# Minibinder edits against release factor glutamine methyltransferase

The target was release factor glutamine methyltransferase from *Buchnera aphidicola*.

Target sequence: MNIITWLSYARKKLSNSLTAKLDSEVLLCFVLKISKKDLFYKNKKKIKIKYLLILNNFLFRRVLGEPIAYIIKKKEFWSLSLFVSSYVLIPRPETEILVEQVLLKVSSTKNSILELGTGSGAISLALASENSQLKIIGTDISLYALLIAKYNADKLNLNNVKFIYSNWFQNIPIKKFHIIVCNPPYLSRKDFKNSCSNISFEPYSALVSGNSGIECIEYIIKNSFQYFVSSGWLYIEHCYKQTKLVHNIFKNNFFINIVSVKDYSNRNRITYGYLNK

Starting binder: SHFARVMARQKELARELARAILDPGSTFEDLGDALDEVAYFADDDPELTDAERRRFFRTQKKIPRAMMTMFDEGETLADFDERLEAIREEADAF

Computed backbone of the complex, before any changes:
């Protein structure tokens, strides 16, 4: 069986997936240790039996719904190669907009950042990679998530970030931060039960926020004020259907200059606001 | 005993995860395999009693905390081995 024949076989096995072609190519390139453009040079080359066994195992895991990022244990985020496993949310492309928006507000004097619920460290590490003068604390309640985040930081040689255990703000110093950023869980229990099998491989606690999906967002906004130095910006990723409710929660907690930013699908994804104490 | 072998294997798997973390030559696949071995070890072992399973999980929950300490303090694998022994002694006390 050669590259062309295997890719055709894999696409047929994944025929119910909108990403069948991409997934087949990602698995093949990963196992064979070749680039995507090398597929043109090697497309009729026979695949050695040992690699064919690995490929077929990965293909069947993908057919069962396991995300590609967990199968290959890797996700690219902000051009960073991050280790991921089922202990962490797989970083979403839309979450790069959080990084972009935060970078617009940092300065030499506004450089202390708190990330809540860091998972793999994606947001914190992206920020750290763009500006070595930033002082970033990433937090999570999952110790395995923090191990993954610390491993990623070490592998990337990023030293301007620390990862600590905290249940939201419980272990966070008051009056220290200019910017607080969070991609919290925002699915309702109903939304999770109605979702496809793909998200069932990710941690429930990284996806679901109570019955309504807003409980984590509301808690974060309500309790953030004492952790700013004197003033600062709070950034929250959310579902586009939550935009109006998130705005109201910001306003009711004395944030001003409240802005929602759209993702690449033209849907509101991020809301941020300014608190002047 | 079977439980003694399970606890010895748990320690060995935790040590291998710490090695995968500390070795600059480790790949994501090496780390992921080591993490899965620690995380899923003995989940459904039918030969453990309920009391033995509770003792096992008490130790299991302390492993990632010990590894966080290893990171925070820049510890060697040998330092981490000492922490693993302390965790096992603590679990044996109950």
């Amino acid at each position: 069986m050669n590259i062309i024949t295997w890719l055709s076989y894999a696409r047929k096995k994944l025929s119910n997936s909108l990403t069948a072609k991409l997934d087949s190519e990602v698995l093949l390139c990963f196992v064979l240790k070749i680039s995507k453009k090398d597929l043109f040079y090697k497309n009729k080359k026979k695949i050695k039996i040992k690699y064919l066994l690995i490929l077929n195992n990965f293909l069947f895991r993908r057919v069962l719904g396991e995300p590609i990022a967990y199968i290959i244990k890797k996700k690219e985020f902000w051009s960073l190669s991050l280790f991921v496993s089922s202990y962490v949310l797989i970083p979403r492309p839309e979450t790069e907009i959080l990084v972009e928006q935060v970078l617009l507000k940092v300065s030499s004097t506004k450089n202390s950042i708190l990330e809540l619920g860091t998972g793999s460290g994606a947001i914190s590490l992206a920020l750290a990679s763009e500006n070595s003068q930033l002082k970033i604390i990433g937090t999570d309640i999952s110790l395995y998530a923090l191990l993954i985040a610390k491993y990623n930081a070490d592998k990337l040689n990023l030293n301007n970030v620390k990862f600590i255990y905290s249940n939201w703000f419980q272990n966070i110093p008051i009056k220290k931060f200019h910017i607080i950023v969070c991609n919290p869980p925002y699915l309702s229990r109903k939304d999770f039960k109605n979702s496809c099998s793909n998200i069932s491989f990710e941690p429930y606690s990284a996806l679901v926020s109570g019955n309504s999906g807003i409980e984590c967002i509301e808690y974060i906004i309500k309790n953030s004020f004492q952790y700013f130095v004197s003033s600062g910006w709070l950034y929250i990723e959310h579902c586009y259907k939550q935009t109006k409710l998130v705005h109201n929660i910001f306003k009711n907690n004395f944030f001003i200059n409240i802005v929602s930013v759209k993702d690449y699908s033209n849907r509101n994804r991020i809301t941020y606001g300014y608190l002047n104490k | 005993s079977h439980f003694a072998r399970v606890m010895a294997r748990q320690k060995e798997l935790a040590r291998e995860l710490a090695r995968a973390i500390l070795d600059p030559g480790s790949t994501f696949e090496d780390l992921g395999d080591a993490l899965d071995e620690v995380a899923y070890f003995a989940d459904d072992d039918p030969e453990l009693t309920d009391a033995e399973r509770r003792r096992f999980f008490r130790t299991q929950k302390k492993i990632p905390r010990a590894m966080m300490t290893m990171f925070d303090e820049g510890e060697t694998l040998a330092d981490f081995d000492e922490r693993l022994e302390a965790i096992r002694e603590e679990a044996d006390a109950f």

All structures were predicted, and the binding outcomes were computed from them rather than measured.

## Mutant 1: A20E+L35Y

In the starting binder, the first parent, Ala20 on helix 1 grazed target Tyr151, while Leu35 on helix 2 sat against target Phe83, Tyr87, Tyr144 and Ile148. The mutant ranked far worse and was dropped. It gave no reliable model of the complex. Tyrosine may have been too bulky for the hydrophobic cluster, although the new charge on Glu20 could also have contributed.

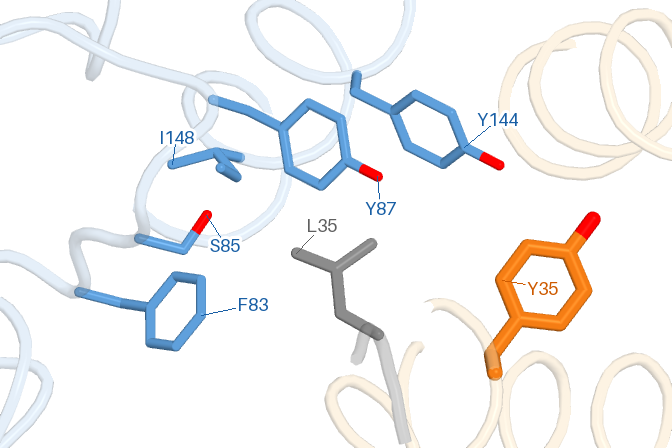
L35Y laid onto the parent's pose, with the old side chain gray, the new one orange, and target residues including Phe83, Tyr87, Tyr144 and Ile148 blue. In every panel, a dashed line is a polar contact in that particular model; the description keeps to bonds found in a majority of the models.

## Mutant 2: Y40Q

Binder Tyr40, on helix 2, had no consistent contact with the target. The predicted effect of glutamine was positive, and this mutant became the parent. Gln40 had no consistent partner either, so the contacts did not explain the gain.

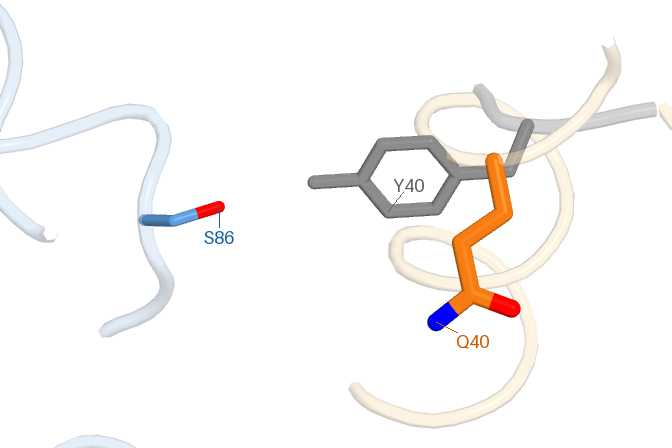
Y40Q shown with target Ser86.

## Mutant 3: T27F+F28Y

The binder's loop residue Thr27 brushed target Tyr151. Beside it, Phe28 of helix 2 nestled among target Lys73, Lys74, Ser81, Leu82, Phe83 and Tyr151. This pair ranked far worse than the parent and was discarded.

Phe27 still only brushed Tyr151, and Tyr28 kept just Phe83 and Tyr151. Backbone hydrogen bonds from binder Pro24 and Ser26 to target Lys155 disappeared, as did the contact of binder Phe71 with target Leu147. Binder Glu29 gained a salt bridge to target Lys33, and binder Ala39 a backbone hydrogen bond to target Tyr87. The larger side chains may together have shifted the binder.

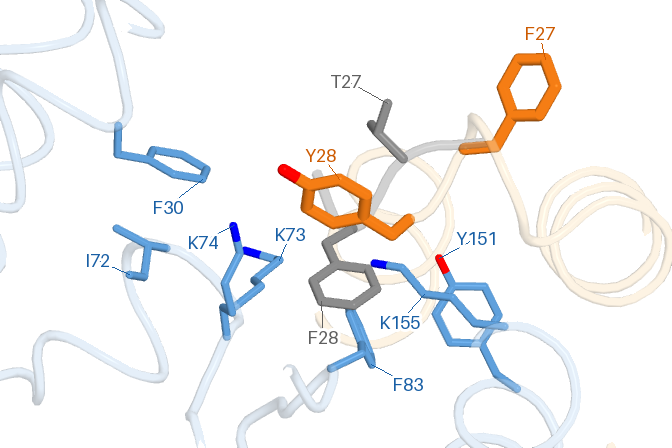
T27F+F28Y with target residues including Lys73, Lys74, Phe83, Tyr151 and Lys155.

## Mutant 4: D23Y+F71I

Asp23, in a binder loop, lightly touched target Lys155, and Phe71 on helix 3 rested on target Leu147 and Lys150. The predicted effect was strongly negative, so the parent stayed. The mutant could not be placed with confidence. Isoleucine branches close to the backbone and may have fitted the helix poorly, but its effect could not be separated from that of Tyr23.

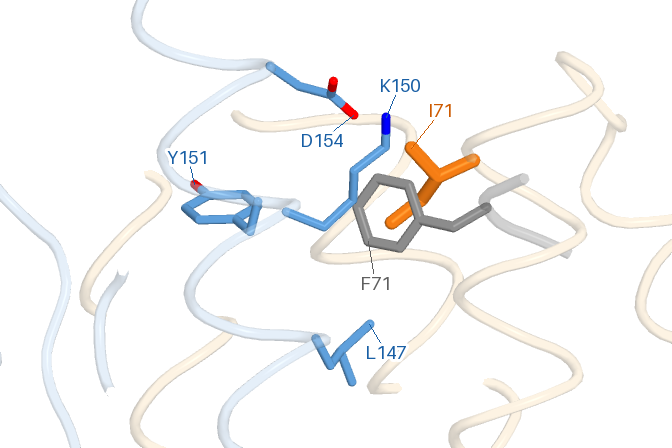
F71I with target Leu147, Lys150, Tyr151 and Asp154.

## Mutant 5: P64I+M68Q

On binder helix 3, Pro64 lay against target Leu143 and Tyr144, and Met68 against target Leu146, Leu147 and Lys150. Changing both gave a mutant that ranked far worse and was not kept. No dependable binding pose emerged. A polar amide probably suited the target's leucines less well than methionine did, though Ile64 may have added to the loss.

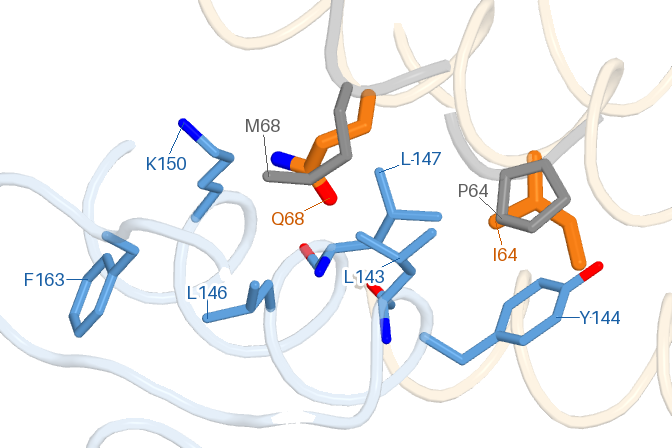
P64I+M68Q laid onto the parent's pose, with target residues including Leu143, Tyr144, Leu146, Leu147 and Lys150.

## Mutant 6: F28Y+D72N

Binder Phe28 occupied the site around target Phe83 and Tyr151, while Asp72 on helix 3 formed a salt bridge with target Lys150. The mutant ranked worse, leaving the parent in place.

Tyr28 retained most of its neighbors and hydrogen-bonded to the backbone of target Ser81. Asn72 lost the salt bridge and only grazed target Phe163, and binder Met68 came away from Lys150. Losing the charge pair was a plausible cost, as was burying a hydroxyl at position 28.

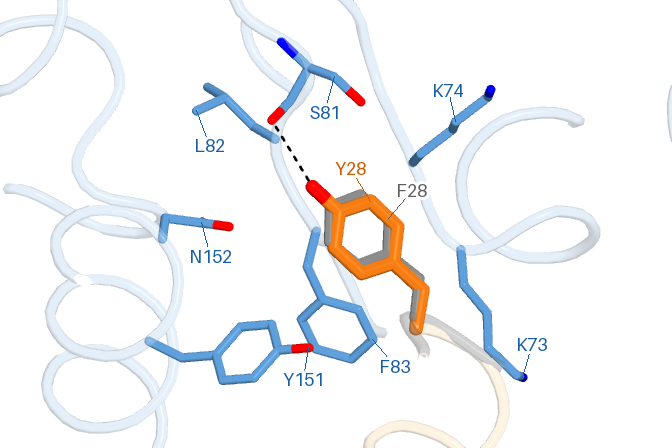
F28Y with target residues including Lys73, Lys74, Ser81, Phe83 and Tyr151.

## Mutant 7: M67H+M68F

Both methionines of binder helix 3 touched target Leu147, and Met68 also reached Leu146 and Lys150. The edits had a large negative predicted effect and were dropped. With no trustworthy pose, the cause remained uncertain. Rigid rings may have followed the leucine surface less well than flexible methionines, and histidine also added polarity.

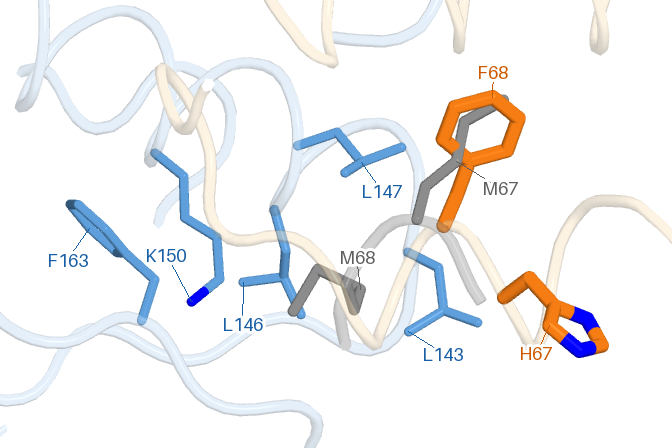
M67H+M68F laid onto the parent's pose, with target Leu143, Leu146, Leu147, Lys150 and Phe163.

## Mutant 8: F28M

This edit removed the binder ring that lay among target Lys73, Lys74, Ser81, Leu82, Phe83 and Tyr151. Methionine ranked worse, and Phe28 was retained. Met28 contacted only Phe83, and binder Pro24 and Ser26 lost their backbone hydrogen bonds to target Lys155. Hydrophobicity alone seemed insufficient: the broad ring probably both filled the site and steadied the adjacent loop.

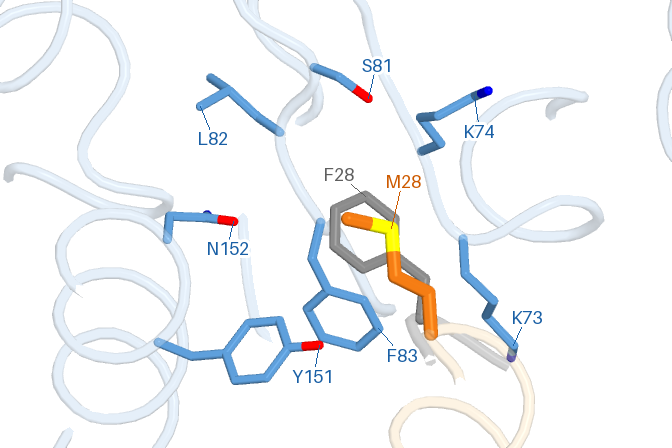
F28M with target residues including Lys73, Lys74, Leu82, Phe83 and Tyr151.

## Mutant 9: G32Q+R65Q

Gly32 on binder helix 2 made marginal contact with target Lys73 and Phe83, and Arg65 on helix 3 leaned on target Leu143. Against the parent, this mutant ranked far worse and was set aside. Its position on the target was uncertain. Glycine may have allowed a close approach that glutamine blocked, but neither edit was tested alone.

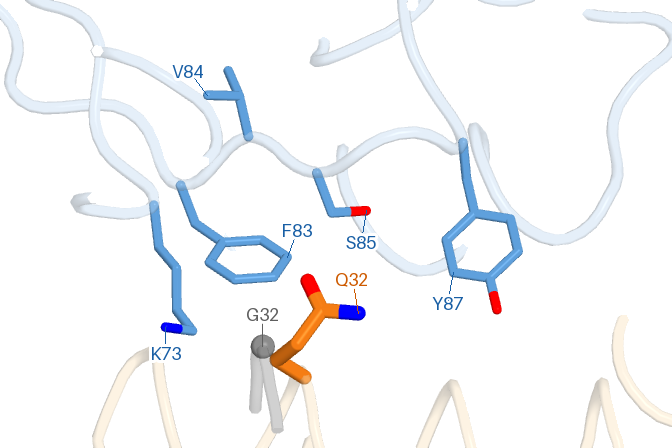
G32Q with target Lys73, Phe83, Val84, Ser85 and Tyr87.

## Mutant 10: P64V

Binder Pro64 faced target Leu143 and Tyr144. With valine there, the ranking was essentially unchanged, and the parent was kept. Val64 held those contacts and added target Leu147, while binder Gln60 gained a hydrogen bond to Tyr144. A small branched side chain apparently fitted, though the added contacts brought no clear advantage.

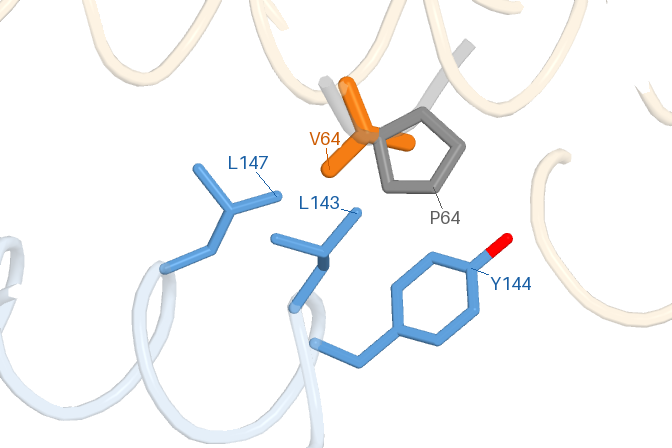
P64V with target Leu143, Tyr144 and Leu147.

## Mutant 11: L31V+K61E

Leu31 on binder helix 2 pressed against target Phe83 and Tyr151, whereas Lys61 on helix 3 had no regular target partner. The mutant ranked better, and both edits were carried forward.

Val31 kept both aromatic partners, and Glu61 just reached target Leu143. Binder Ile21 gained contact with target Leu147, while binder Ser26 lost its backbone hydrogen bond to target Lys155. The smaller valine may have let the binder settle closer, or the charge reversal may have suited this lysine-rich target.

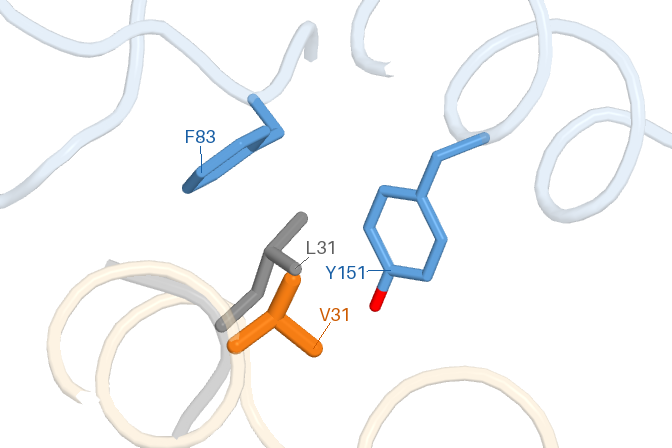
L31V with target Phe83 and Tyr151.

## Mutant 12: P64W

Tryptophan replaced binder Pro64, next to target Leu143 and Tyr144. The predicted effect was negative, and proline stayed. Trp64 touched those residues and target Leu147, but binder Arg65 lost Leu143 and binder Phe71 lost Leu147. The large indole probably pushed other parts of helix 3 away from the target.

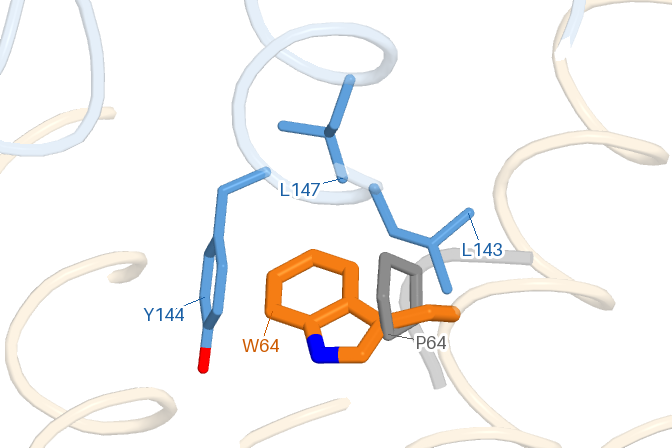
P64W with target Leu143, Tyr144 and Leu147.

## Mutant 13: M68Q

In this parent, binder Met68 lay along target Leu146 and Lys150. The glutamine mutant ranked worse and was rejected. Gln68 made only glancing contact with target Leu146, Lys150 and Phe163. Since the two side chains are similar in length, the loss likely reflected a need for nonpolar surface here.

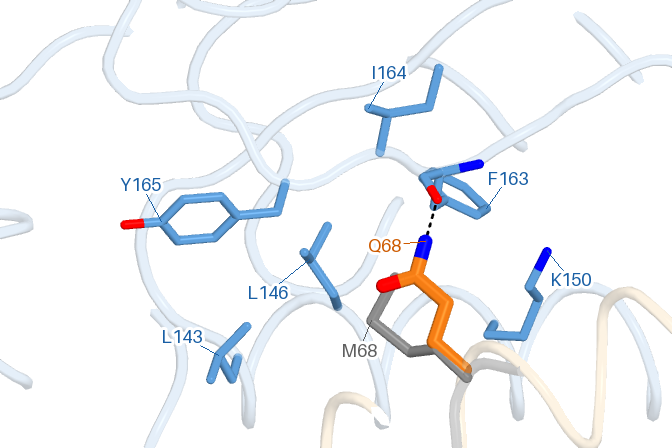
M68Q with target residues including Leu146, Lys150 and Phe163.

## Mutant 14: F71L

The parent's Phe71 spanned target Leu147, Lys150, Tyr151 and Asp154. Leucine had a positive predicted effect and passed into the parent. Leu71 retained only Lys150, so the contacts did not account for the improvement. A smaller, helix-favoring side chain may have been easier to accommodate.

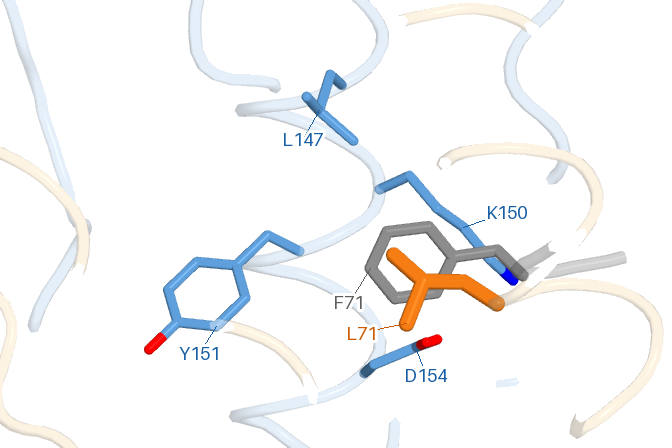
F71L with target Leu147, Lys150, Tyr151 and Asp154.

## Mutant 15: V31I+A39L

On binder helix 2, Val31 met target Phe83 and Tyr151, and Ala39 met target Tyr87. The mutant ranked about level with the parent, and neither edit was kept. Ile31 had the same partners as valine, while Leu39 also reached target Tyr144. Both positions seemed to tolerate more aliphatic bulk, although opposing effects could have canceled.

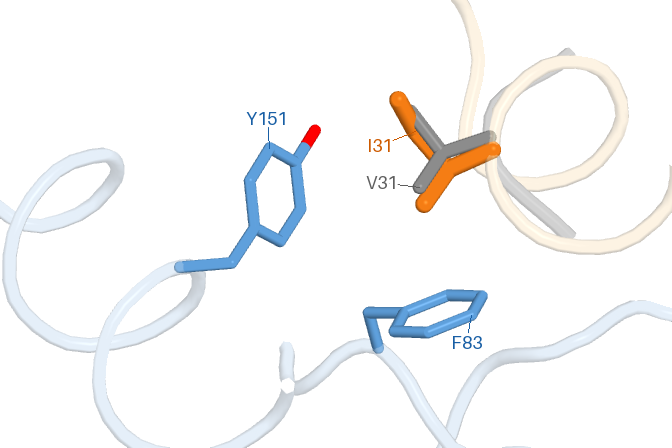
V31I with target Phe83 and Tyr151.

## Mutant 16: P64V+F94E

Binder Pro64 now touched target Leu143, Tyr144 and Leu147, while the C-terminal Phe94 had no lasting target contact. This combination ranked better and was adopted.

Val64 kept the same neighbors, and Glu94 found no steady partner. Binder Gln60 hydrogen-bonded to target Tyr144, and binder Glu61 and Leu71 settled against target Leu143 and Tyr151, respectively. P64V alone had been neutral in an earlier parent, so the gain could have come from Glu94, from valine in its changed surroundings, or from both.

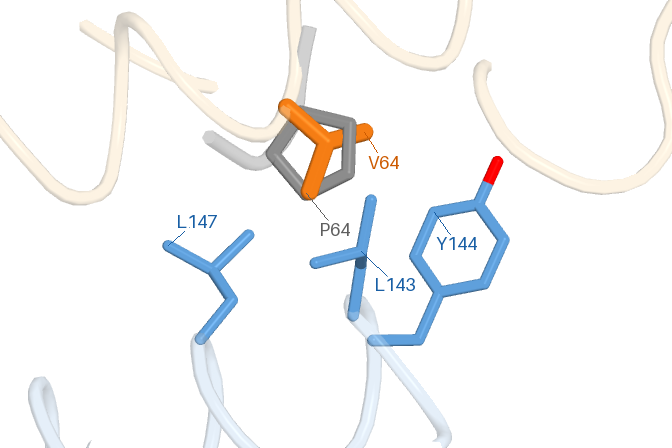
P64V with target Leu143, Tyr144 and Leu147.

## L31V+Y40Q+K61E+P64V+F71L+F94E

Mutant 16 was the best design overall. It ranked far better than the starting binder, and its interface was predicted with confidence.

Final binder: SHFARVMARQKELARELARAILDPGSTFEDVGDALDEVAQFADDDPELTDAERRRFFRTQEKIVRAMMTMLDEGETLADFDERLEAIREEADAE

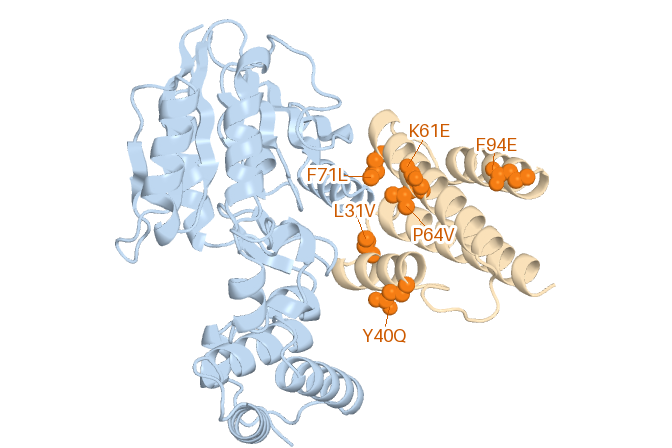
The whole final complex, with the target pale blue, the binder pale orange and side chains that differ from the start as orange spheres.

The predictions favored a largely hydrophobic face on binder helices 2 and 3. Helix 2 placed Phe28 and Val31 against target Phe83 and Tyr151, and Leu35 and Ala39 against target Tyr87 and Tyr144. Helix 3 covered target Leu143, Leu146 and Leu147 with a compact residue at 64 and flexible methionines at 67 and 68, and leucine was preferred to phenylalanine at 71. Binder Asp36 and Asp72 added salt bridges to target Lys73 and Lys150, respectively.

Single edits argued against methionine at binder position 28, tryptophan at 64 and glutamine at 68. Paired edits warned, less conclusively, against tyrosine at 28 or 35, a long side chain at 32, rings at 67 and 68, isoleucine at 64 or 71, and loss of the charge at 72. Overall, the predictions favored a phenyl ring at 28, modestly sized nonpolar side chains across the rest of the face, and acidic partners for the target's lysines.